The target was the GrdX protein from Lactobacillales.

Target sequence: MQIISNNPMVKEQITQQPVIFIDGSYGDVLIEVKRLIVDDHHVLLSHPLSGSIKPNETFYKSILITTTQQSQIDMESLDLIDQALNTYEKFNRNFKTPNWPERVLEDFATIDLDLLESTLQRIRFSPEISVD

Starting nanobody (VHH), numbered sequentially along the chain: QVQLVESGGGLVRTGGSLRLSCAASGSLSSLNVRKWYRQAPGLQREWIATIDSFAKSRYASSVEGRFTGSRENEETVYLYLNNLEPEDTAVYYCEVFDFDTIEYYWGQGTQVTVSS

In silico complex, binder last:
């Protein structure tokens, strides 16, 4: 498993999986993950959206993908990442990302790390996890 | 609306221990970040601990190794204060950040007094 992330807390605190840090936006993380799915046939292991957290409100996203490559593009992964990109673009077109103070940014970074660690726990106790 | 109630404060001698409790009521998302702050007389409010929803607690360097946070459930967290020193005398506040409303909620605080 490997992690694609723009979250500095994930870069600093996750030591047991490879972290590919993206110095960029949430959108830049999504674009890089799509490239890895399309070009390198990696599979999504986590959802590219953060549930009820609106994608225009947070700056941070960490996405878990396989290190192994499929022989073909995983179409479920491609569908999910395309839906996430469309949702991200719709929200960012319609709503400005607030200029949050540092403490709010830190809380968004914290919940991104928490969601990632919850997903890692589920994989350890269940080698195959839901695509949802 | 979310309401927080801190409890468990009191008077204790140097080297003593206390357990603080923070209980939330009302409509709180299961995704929430709970924090502990303290404010000594005449000083600014100081962050001391973060209790995460799923995995880890984080601490300010001033209390690391002496204070331990834990989560009982989605509503209630604890802060264990060990090896207390007079400099730990403060009102201790619990805070929650609700990701649904993008709002912070605070309790009224609980007083901790450490005598020499």
């Amino acid at each position: 498993m490997q992690i694609i992330s723009n979250n500095p807390m994930v870069k600093e605190q996750i030591t047991q999986q490879p972290v590919i840090f993206i110095d960029g936006s949430y959108g830049d993380v999504l674009i890089e993950v799509k490239r890895l799915i399309v070009d390198d046939h990696h599979v999504l292991l986590s959802h590219p959206l953060s549930g009820s957290i609106k994608p225009n409100e947070t700056f941070y996203k960490s996405i878990l993908i396989t290190t192994t490559q499929q022989s073909q593009i995983d179409m479920e992964s491609l569908d999910l990442i395309d839906q996430a990109l469309n949702t991200y673009e719709k929200f960012n077109r319609n709503f400005k990302t607030p200029n949050w103070p540092e403490r709010v940014l830190e809380d968004f970074a914290t919940i991104d790390l928490d969601l990632l660690e919850s997903t890692l726990q589920r994989i350890r106790f269940s080698p195959e996890i839901s695509v949802d | 609306q979310v309401q927080l109630v801190e409890s468990g404060g009191g008077l204790v001698r140097t080297g003593g221990s206390l357990r603080l409790s923070c209980a939330a009521s009302g409509s709180l998302s299961s995704l929430n970040v709970r924090k502990w702050y303290r404010q000594a007389p005449g000083l600014q409010r100081e962050w001391i601990a973060t209790i995460d929803s799923f995995a880890k607690s984080r601490y300010a360097s001033s209390v690391e190794g002496r204070f331990t946070g834990s989560r009982e459930n989605e509503e209630t967290v604890y802060l264990y204060l060990n090896n207390l020193e007079p400099e730990d005398t403060a009102v201790y506040y619990c805070e929650v950040f609700d990701f649904d409303t993008i709002e912070y909620y605070w309790g009224q605080g609980t007083q901790v007094t450490v005598s020499s």

All structures and changes in binding described here were predicted by computation, and none was measured.

## Candidate 1

Tyr104Arg, in the binder's CDR3, gave a predicted loss in binding against the starting design, the first parent sequence. The tyrosine had packed against target Arg103, Val104 and Asp107 and hydrogen-bonded to Asp107. Arginine could in principle pair with that aspartate, but the model found no reliable binding pose, and the substitution was dropped.

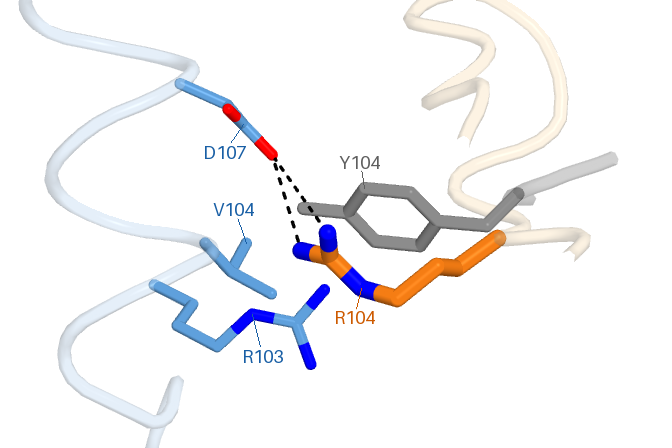
Tyr104Arg near target Arg103, Val104 and Asp107, with the old side chain gray, the new one orange and target residues blue. Here and below, any dashes link polar atoms that lie close in one sampled model; a bond that most other predictions lack is treated as absent in the text.

## Candidate 2

Phe97Lys, also in CDR3, led to a predicted loss and was discarded. The phenylalanine had rested against target Asp107, whereas the lysine variant could not be docked with confidence. A complementary charge was apparently no replacement for the ring.

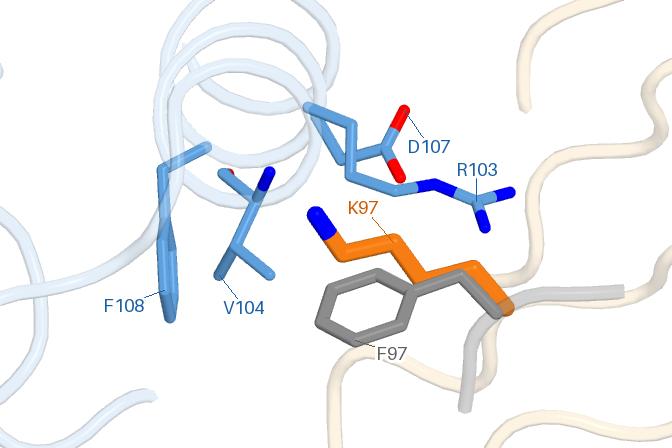
Phe97Lys, overlaid on the parent's pose, with target Arg103, Val104, Asp107 and Phe108.

## Candidate 3

For Phe97Tyr the model predicted a loss, and the parent sequence stood. Tyrosine retained the ring that had packed on target Asp107, adding only a hydroxyl, yet the pose became uncertain. Together with the lysine result, this suggested that the site tolerated polar groups poorly.

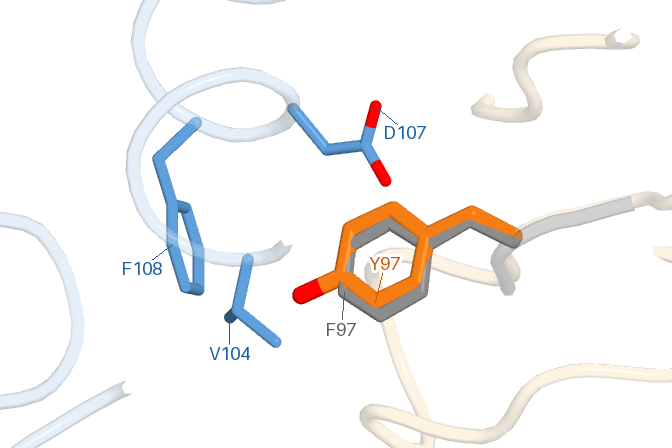
Phe97Tyr, overlaid on the parent's pose, with target Val104, Asp107 and Phe108.

## Candidate 4

Tyr104Gly produced a predicted loss and was not kept. Glycine removed the side chain that had lain against target Arg103, Val104 and Asp107, and no dependable pose remained. Lost packing and a more flexible CDR3 backbone may both have contributed.

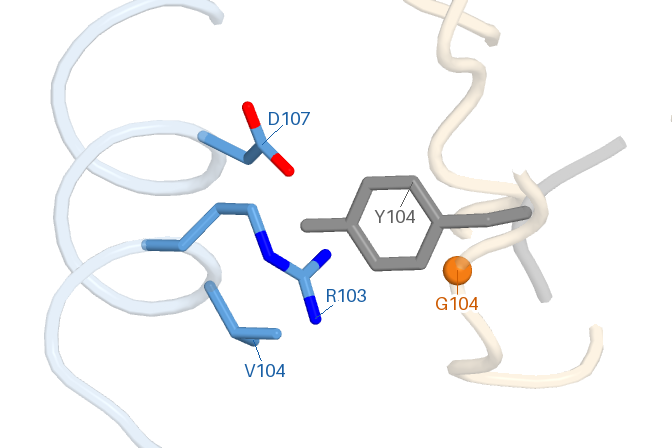
Tyr104Gly with target Arg103, Val104 and Asp107.

## Candidate 5

A predicted loss followed Tyr104Asn, leaving the parent sequence unchanged. Asparagine can donate a hydrogen bond, as the tyrosine did to target Asp107, but it is shorter and lacks a broad packing face. The complex was not confidently modelled, which suggested that hydrogen-bonding ability alone was insufficient here.

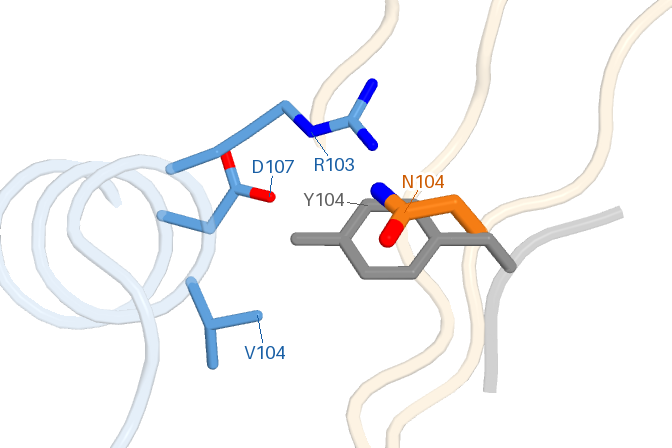
Tyr104Asn with target Arg103, Val104 and Asp107.

## Candidate 6

Phe99Trp, in CDR3, left predicted binding essentially unchanged and was not adopted. The phenylalanine had packed against target Ile53, Asp107, Phe108 and Ile111. Tryptophan kept the hydrophobic partners and exchanged Asp107 for target Ser50, while binder Lys56 gained a hydrogen bond to target Gln13. This largely nonpolar patch seemed to accept a bigger ring without rewarding it.

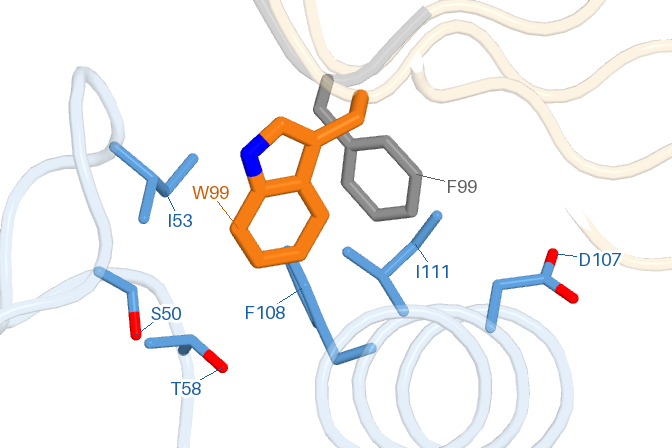
Phe99Trp with target Ser50, Ile53, Thr58, Asp107, Phe108 and Ile111.

## Candidate 7

Asp52Tyr, in CDR2, brought a large predicted gain and became the parent sequence. The aspartate had placed its negative charge close to target Asp114. Tyrosine instead packed along the target helix at Thr110, Leu113 and Asp114. Backbone hydrogen bonds also appeared from binder Phe54 to target Gln121 and from binder Ala55 to target Asp114. Replacing repulsion with packing probably let the loop settle against the helix.

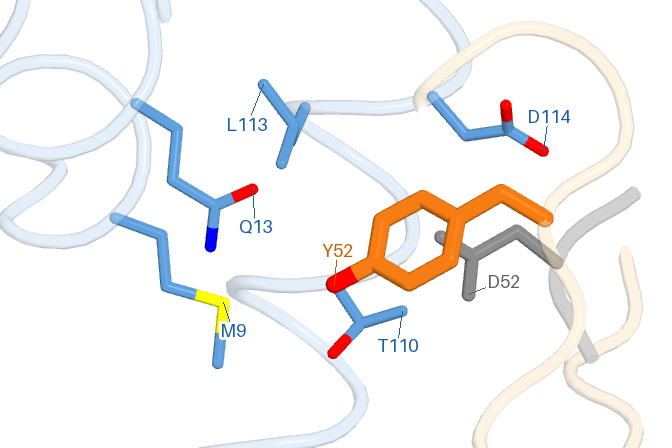
Asp52Tyr with target Met9, Gln13, Thr110, Leu113 and Asp114.

## Candidate 8

Phe54Tyr, in CDR2, made no appreciable difference to predicted binding, so phenylalanine stayed. Both residues packed on target Asp114, Glu117, Ser118 and Gln121 and made backbone hydrogen bonds to Asp114 and Gln121. The added hydroxyl found no new partner.

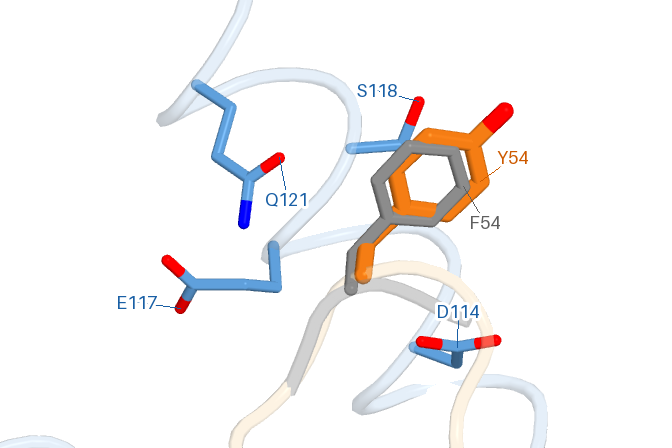
Phe54Tyr with target Asp114, Glu117, Ser118 and Gln121.

## Candidate 9

With Phe54His, predicted binding held level and the parent sequence was retained. Histidine preserved the backbone hydrogen bonds and the packing on target Asp114, Glu117 and Ser118, but hydrogen-bonded to Gln121 where phenylalanine had packed against it. A smaller, more polar ring appeared to serve equally well on this polar stretch of helix.

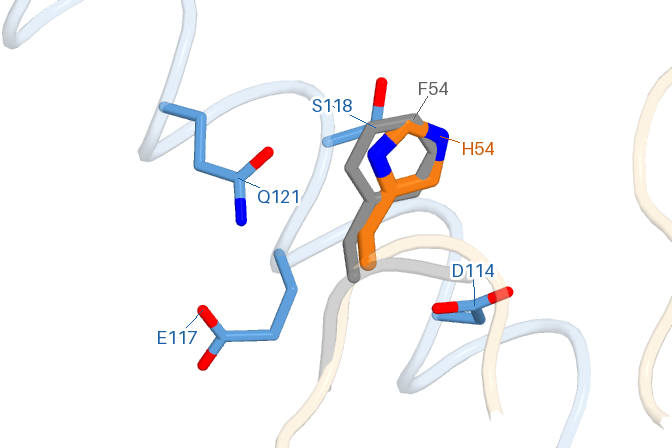
Phe54His with target Asp114, Glu117, Ser118 and Gln121.

## Candidate 10

Lys35Thr, in CDR1, caused a large predicted loss and was rejected. The lysine had formed a salt bridge with target Asp107, which the short, uncharged threonine could not reproduce. No convincing pose was found, consistent with that charge pair helping to anchor the binder.

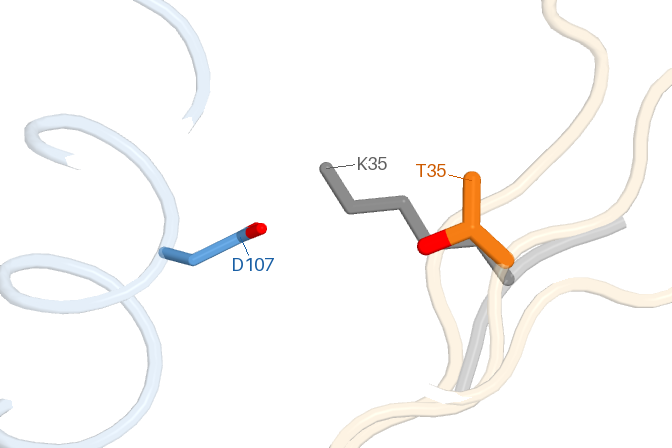
Lys35Thr, overlaid on the parent's pose, with target Asp107.

## Candidate 11

Tyr52Trp in CDR2 and Asp100Glu in CDR3 together yielded a predicted gain, and both entered the parent sequence. Tryptophan kept the tyrosine's packing on target Thr110 and Asp114, gave up Leu113 and reached Asp107 and Ile111. Glutamate retained the aspartate's hydrogen bond to target Ser52, and added packing on that serine and a backbone hydrogen bond to target Lys54.

Elsewhere, binder Arg58 gained a salt bridge with target Glu106, binder Ile102 packed on target Glu57, and binder Ala55 moved its packing from target Glu117 to Asp114. Binder Val33 lost contact with target Thr110, and binder Phe54 lost its backbone hydrogen bond to target Gln121. The broader ring and the longer acid may each have improved the fit, but neither was tested alone.

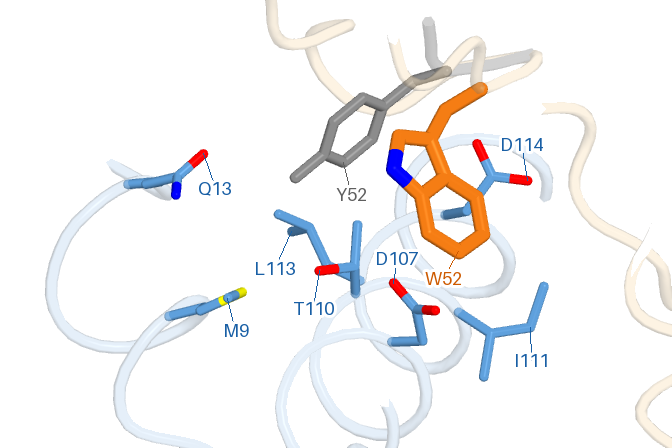
Tyr52Trp with target Met9, Gln13, Asp107, Thr110, Ile111, Leu113 and Asp114.

## Candidate 12

The model predicted a large loss for Tyr104Pro, which was set aside. In this parent the tyrosine only grazed target Val104, yet proline left no reliable pose. So slight a contact did not explain the result. Since arginine, glycine and asparagine had also given predicted losses, the tyrosine may have supported the shape of CDR3, which proline's constrained backbone could further disturb.

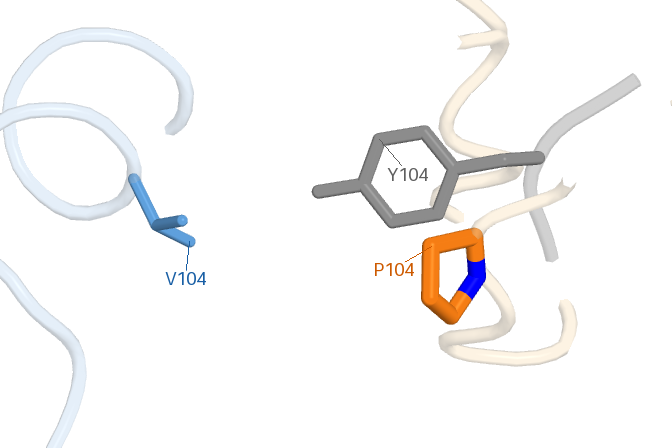
Tyr104Pro with target Val104.

## Candidate 13

Leu31His, in CDR1, resulted in a large predicted loss and was not carried forward. Leucine had packed against target Gly51, Ile53 and Leu115. Histidine kept only Leu115 among these and hydrogen-bonded to target Asp114. Binder Val33 and Phe97 gained packing, but binder Trp52 lost target Asp107 and Ile111, and binder Ala55 no longer packed on Asp114. The polar ring probably suited this nonpolar site poorly and unsettled neighbouring CDR2.

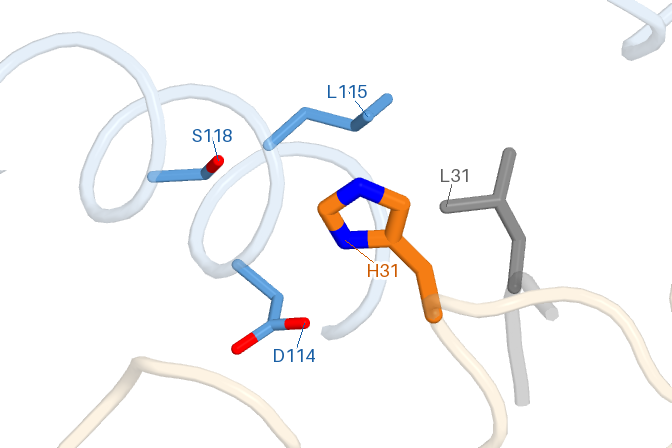
Leu31His with target Asp114, Leu115 and Ser118, the parent binder overlaid on the new pose.

## Candidate 14

Combining Phe99Val and Ile102Arg in CDR3 gave a large predicted loss, and neither was retained. Valine still touched target Ile53 and Phe108 but, unlike phenylalanine, missed Asp107 and Ile111. Arginine kept the isoleucine's packing on target Glu57 and Trp100 and added a salt bridge with Glu57.

Binder Phe97 and Tyr104 gained packing, while the contacts of binder Trp52, Arg58 and Glu100 with target Asp107, Glu106 and Lys54, respectively, were lost or reduced. Underfilling the hydrophobic patch was a plausible cause, although the effects of the two substitutions could not be separated.

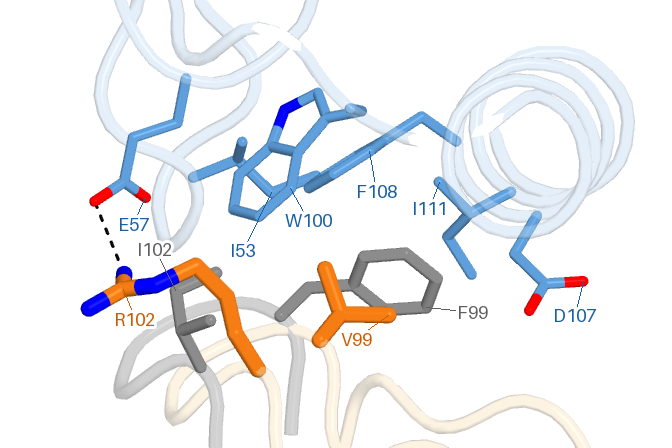
Phe99Val and Ile102Arg with target Ile53, Glu57, Trp100, Asp107, Phe108 and Ile111.

## Candidate 15

Val33Phe, in CDR1, incurred a large predicted loss, so valine remained. Valine had made only marginal contact with target Asp107, whereas phenylalanine packed on target Thr110 and Ile111. Despite new contacts from binder Arg58, Phe97 and Ile102, binder Trp52 lost target Asp107 and Ile111, and binder Ala55 lost target Leu113. The new ring appeared to compete with the tryptophan for the same surface.

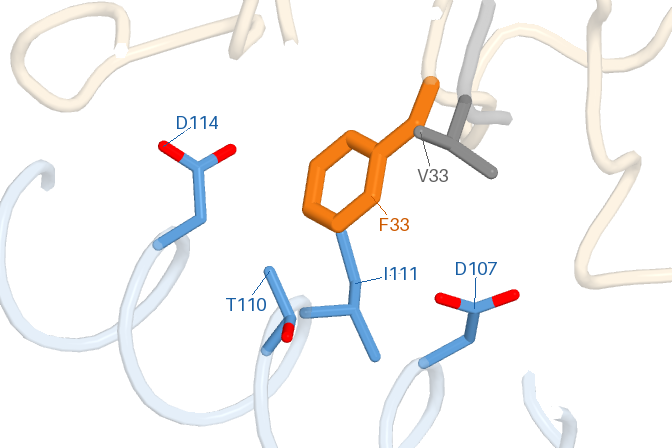
Val33Phe with target Asp107, Thr110, Ile111 and Asp114.

## Candidate 16

Glu95Val, at the base of CDR3, produced a predicted gain and was incorporated into the parent sequence. The glutamate had bridged to target Arg103 and lain near target Asp107 in the starting design, but it had no persistent target contact in this parent, and neither did valine. The contacts therefore did not explain the gain. Removing a negative charge opposite an acidic helix, or stabilising the binder's own strand, may have helped.

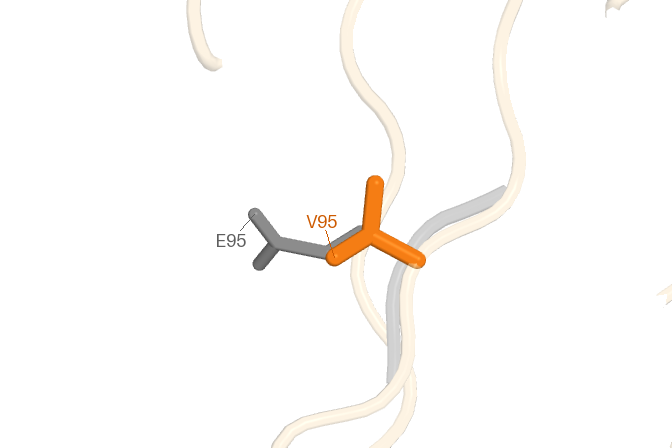
Glu95Val, with no target residue close enough to be drawn.

## Candidate 17

A large predicted loss accompanied Phe54Leu, which was discarded. Leucine kept the backbone hydrogen bond to target Asp114 and the packing on Glu117, Ser118 and Gln121, but no longer packed on Asp114. Binder Leu31 gained contact with target Ser52, while binder Arg58 lost packing on target Glu106 and binder Glu100 lost its backbone hydrogen bond to target Lys54. Because tyrosine and histidine had been tolerated, a flat ring seemed to matter more here than hydrophobicity.

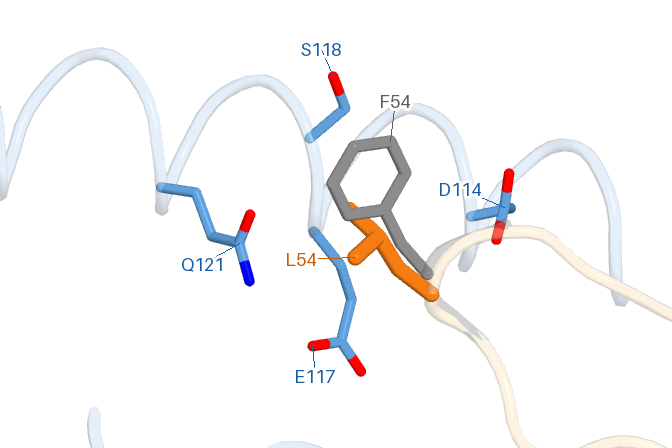
Phe54Leu with target Asp114, Glu117, Ser118 and Gln121.

## Candidate 18

Arg58Tyr, in CDR2, registered a large predicted loss, and the parent sequence was kept. The arginine had packed against target Glu106 and formed a salt bridge with it, while also lying near the like-charged target Arg103. The tyrosine variant could not be placed with confidence. The salt bridge was probably worth more than any relief from that repulsion.

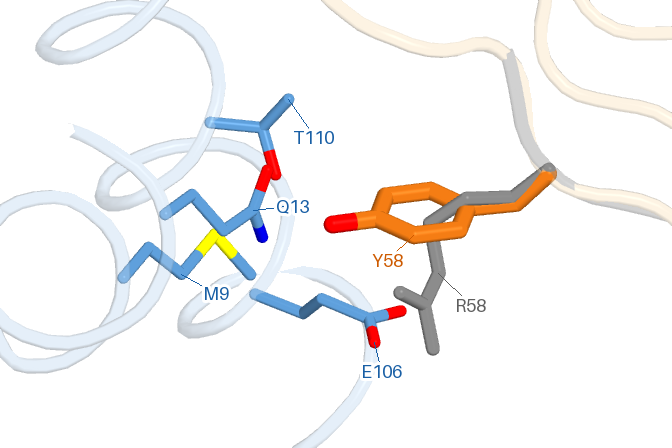
Arg58Tyr, overlaid on the parent's pose, with target Met9, Gln13, Glu106 and Thr110.

## Final design and target preferences

Candidate 16 was the best design overall. It differed from the start by Asp52Trp, Glu95Val and Asp100Glu, and showed a large predicted gain over it, with a confidently modelled interface.

Final sequence: QVQLVESGGGLVRTGGSLRLSCAASGSLSSLNVRKWYRQAPGLQREWIATIWSFAKSRYASSVEGRFTGSRENEETVYLYLNNLEPEDTAVYYCVVFDFETIEYYWGQGTQVTVSS

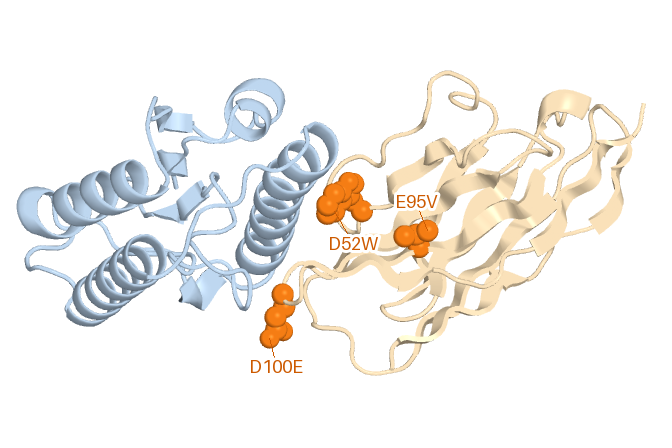
The final complex, with the target pale blue, the binder pale orange and side chains that differ from the start as orange spheres.

The predictions favored a binder that covered the target helix from Arg103 to Gln121 with aromatic rings and met its acidic residues with well-placed positive charges. Binder position 52 preferred a large aromatic against target Thr110 and Asp114. Position 54 accepted phenylalanine, tyrosine or histidine, and the backbone of binder residues 53 to 55 hydrogen-bonded to target Asp114. Binder Lys35 and Arg58 supplied salt bridges to target Asp107 and Glu106.

On the adjoining nonpolar surface, the model favored leucine at binder position 31, against target Ile53 and Leu115, and was equally content with phenylalanine or tryptophan at position 99, against target Ile53, Phe108 and Ile111. Binder Glu100 and Ile102 engaged the target's loops, though neither was assessed in isolation. Binder Phe97 and Tyr104 were best left in place despite their limited final contact, and valine was preferred to glutamate at position 95.

The predictions disfavored an acid facing target Asp114, removal of either salt bridge, polar groups at binder positions 31 and 97, leucine in place of the ring at position 54, and bulk at position 33 beside binder Trp52.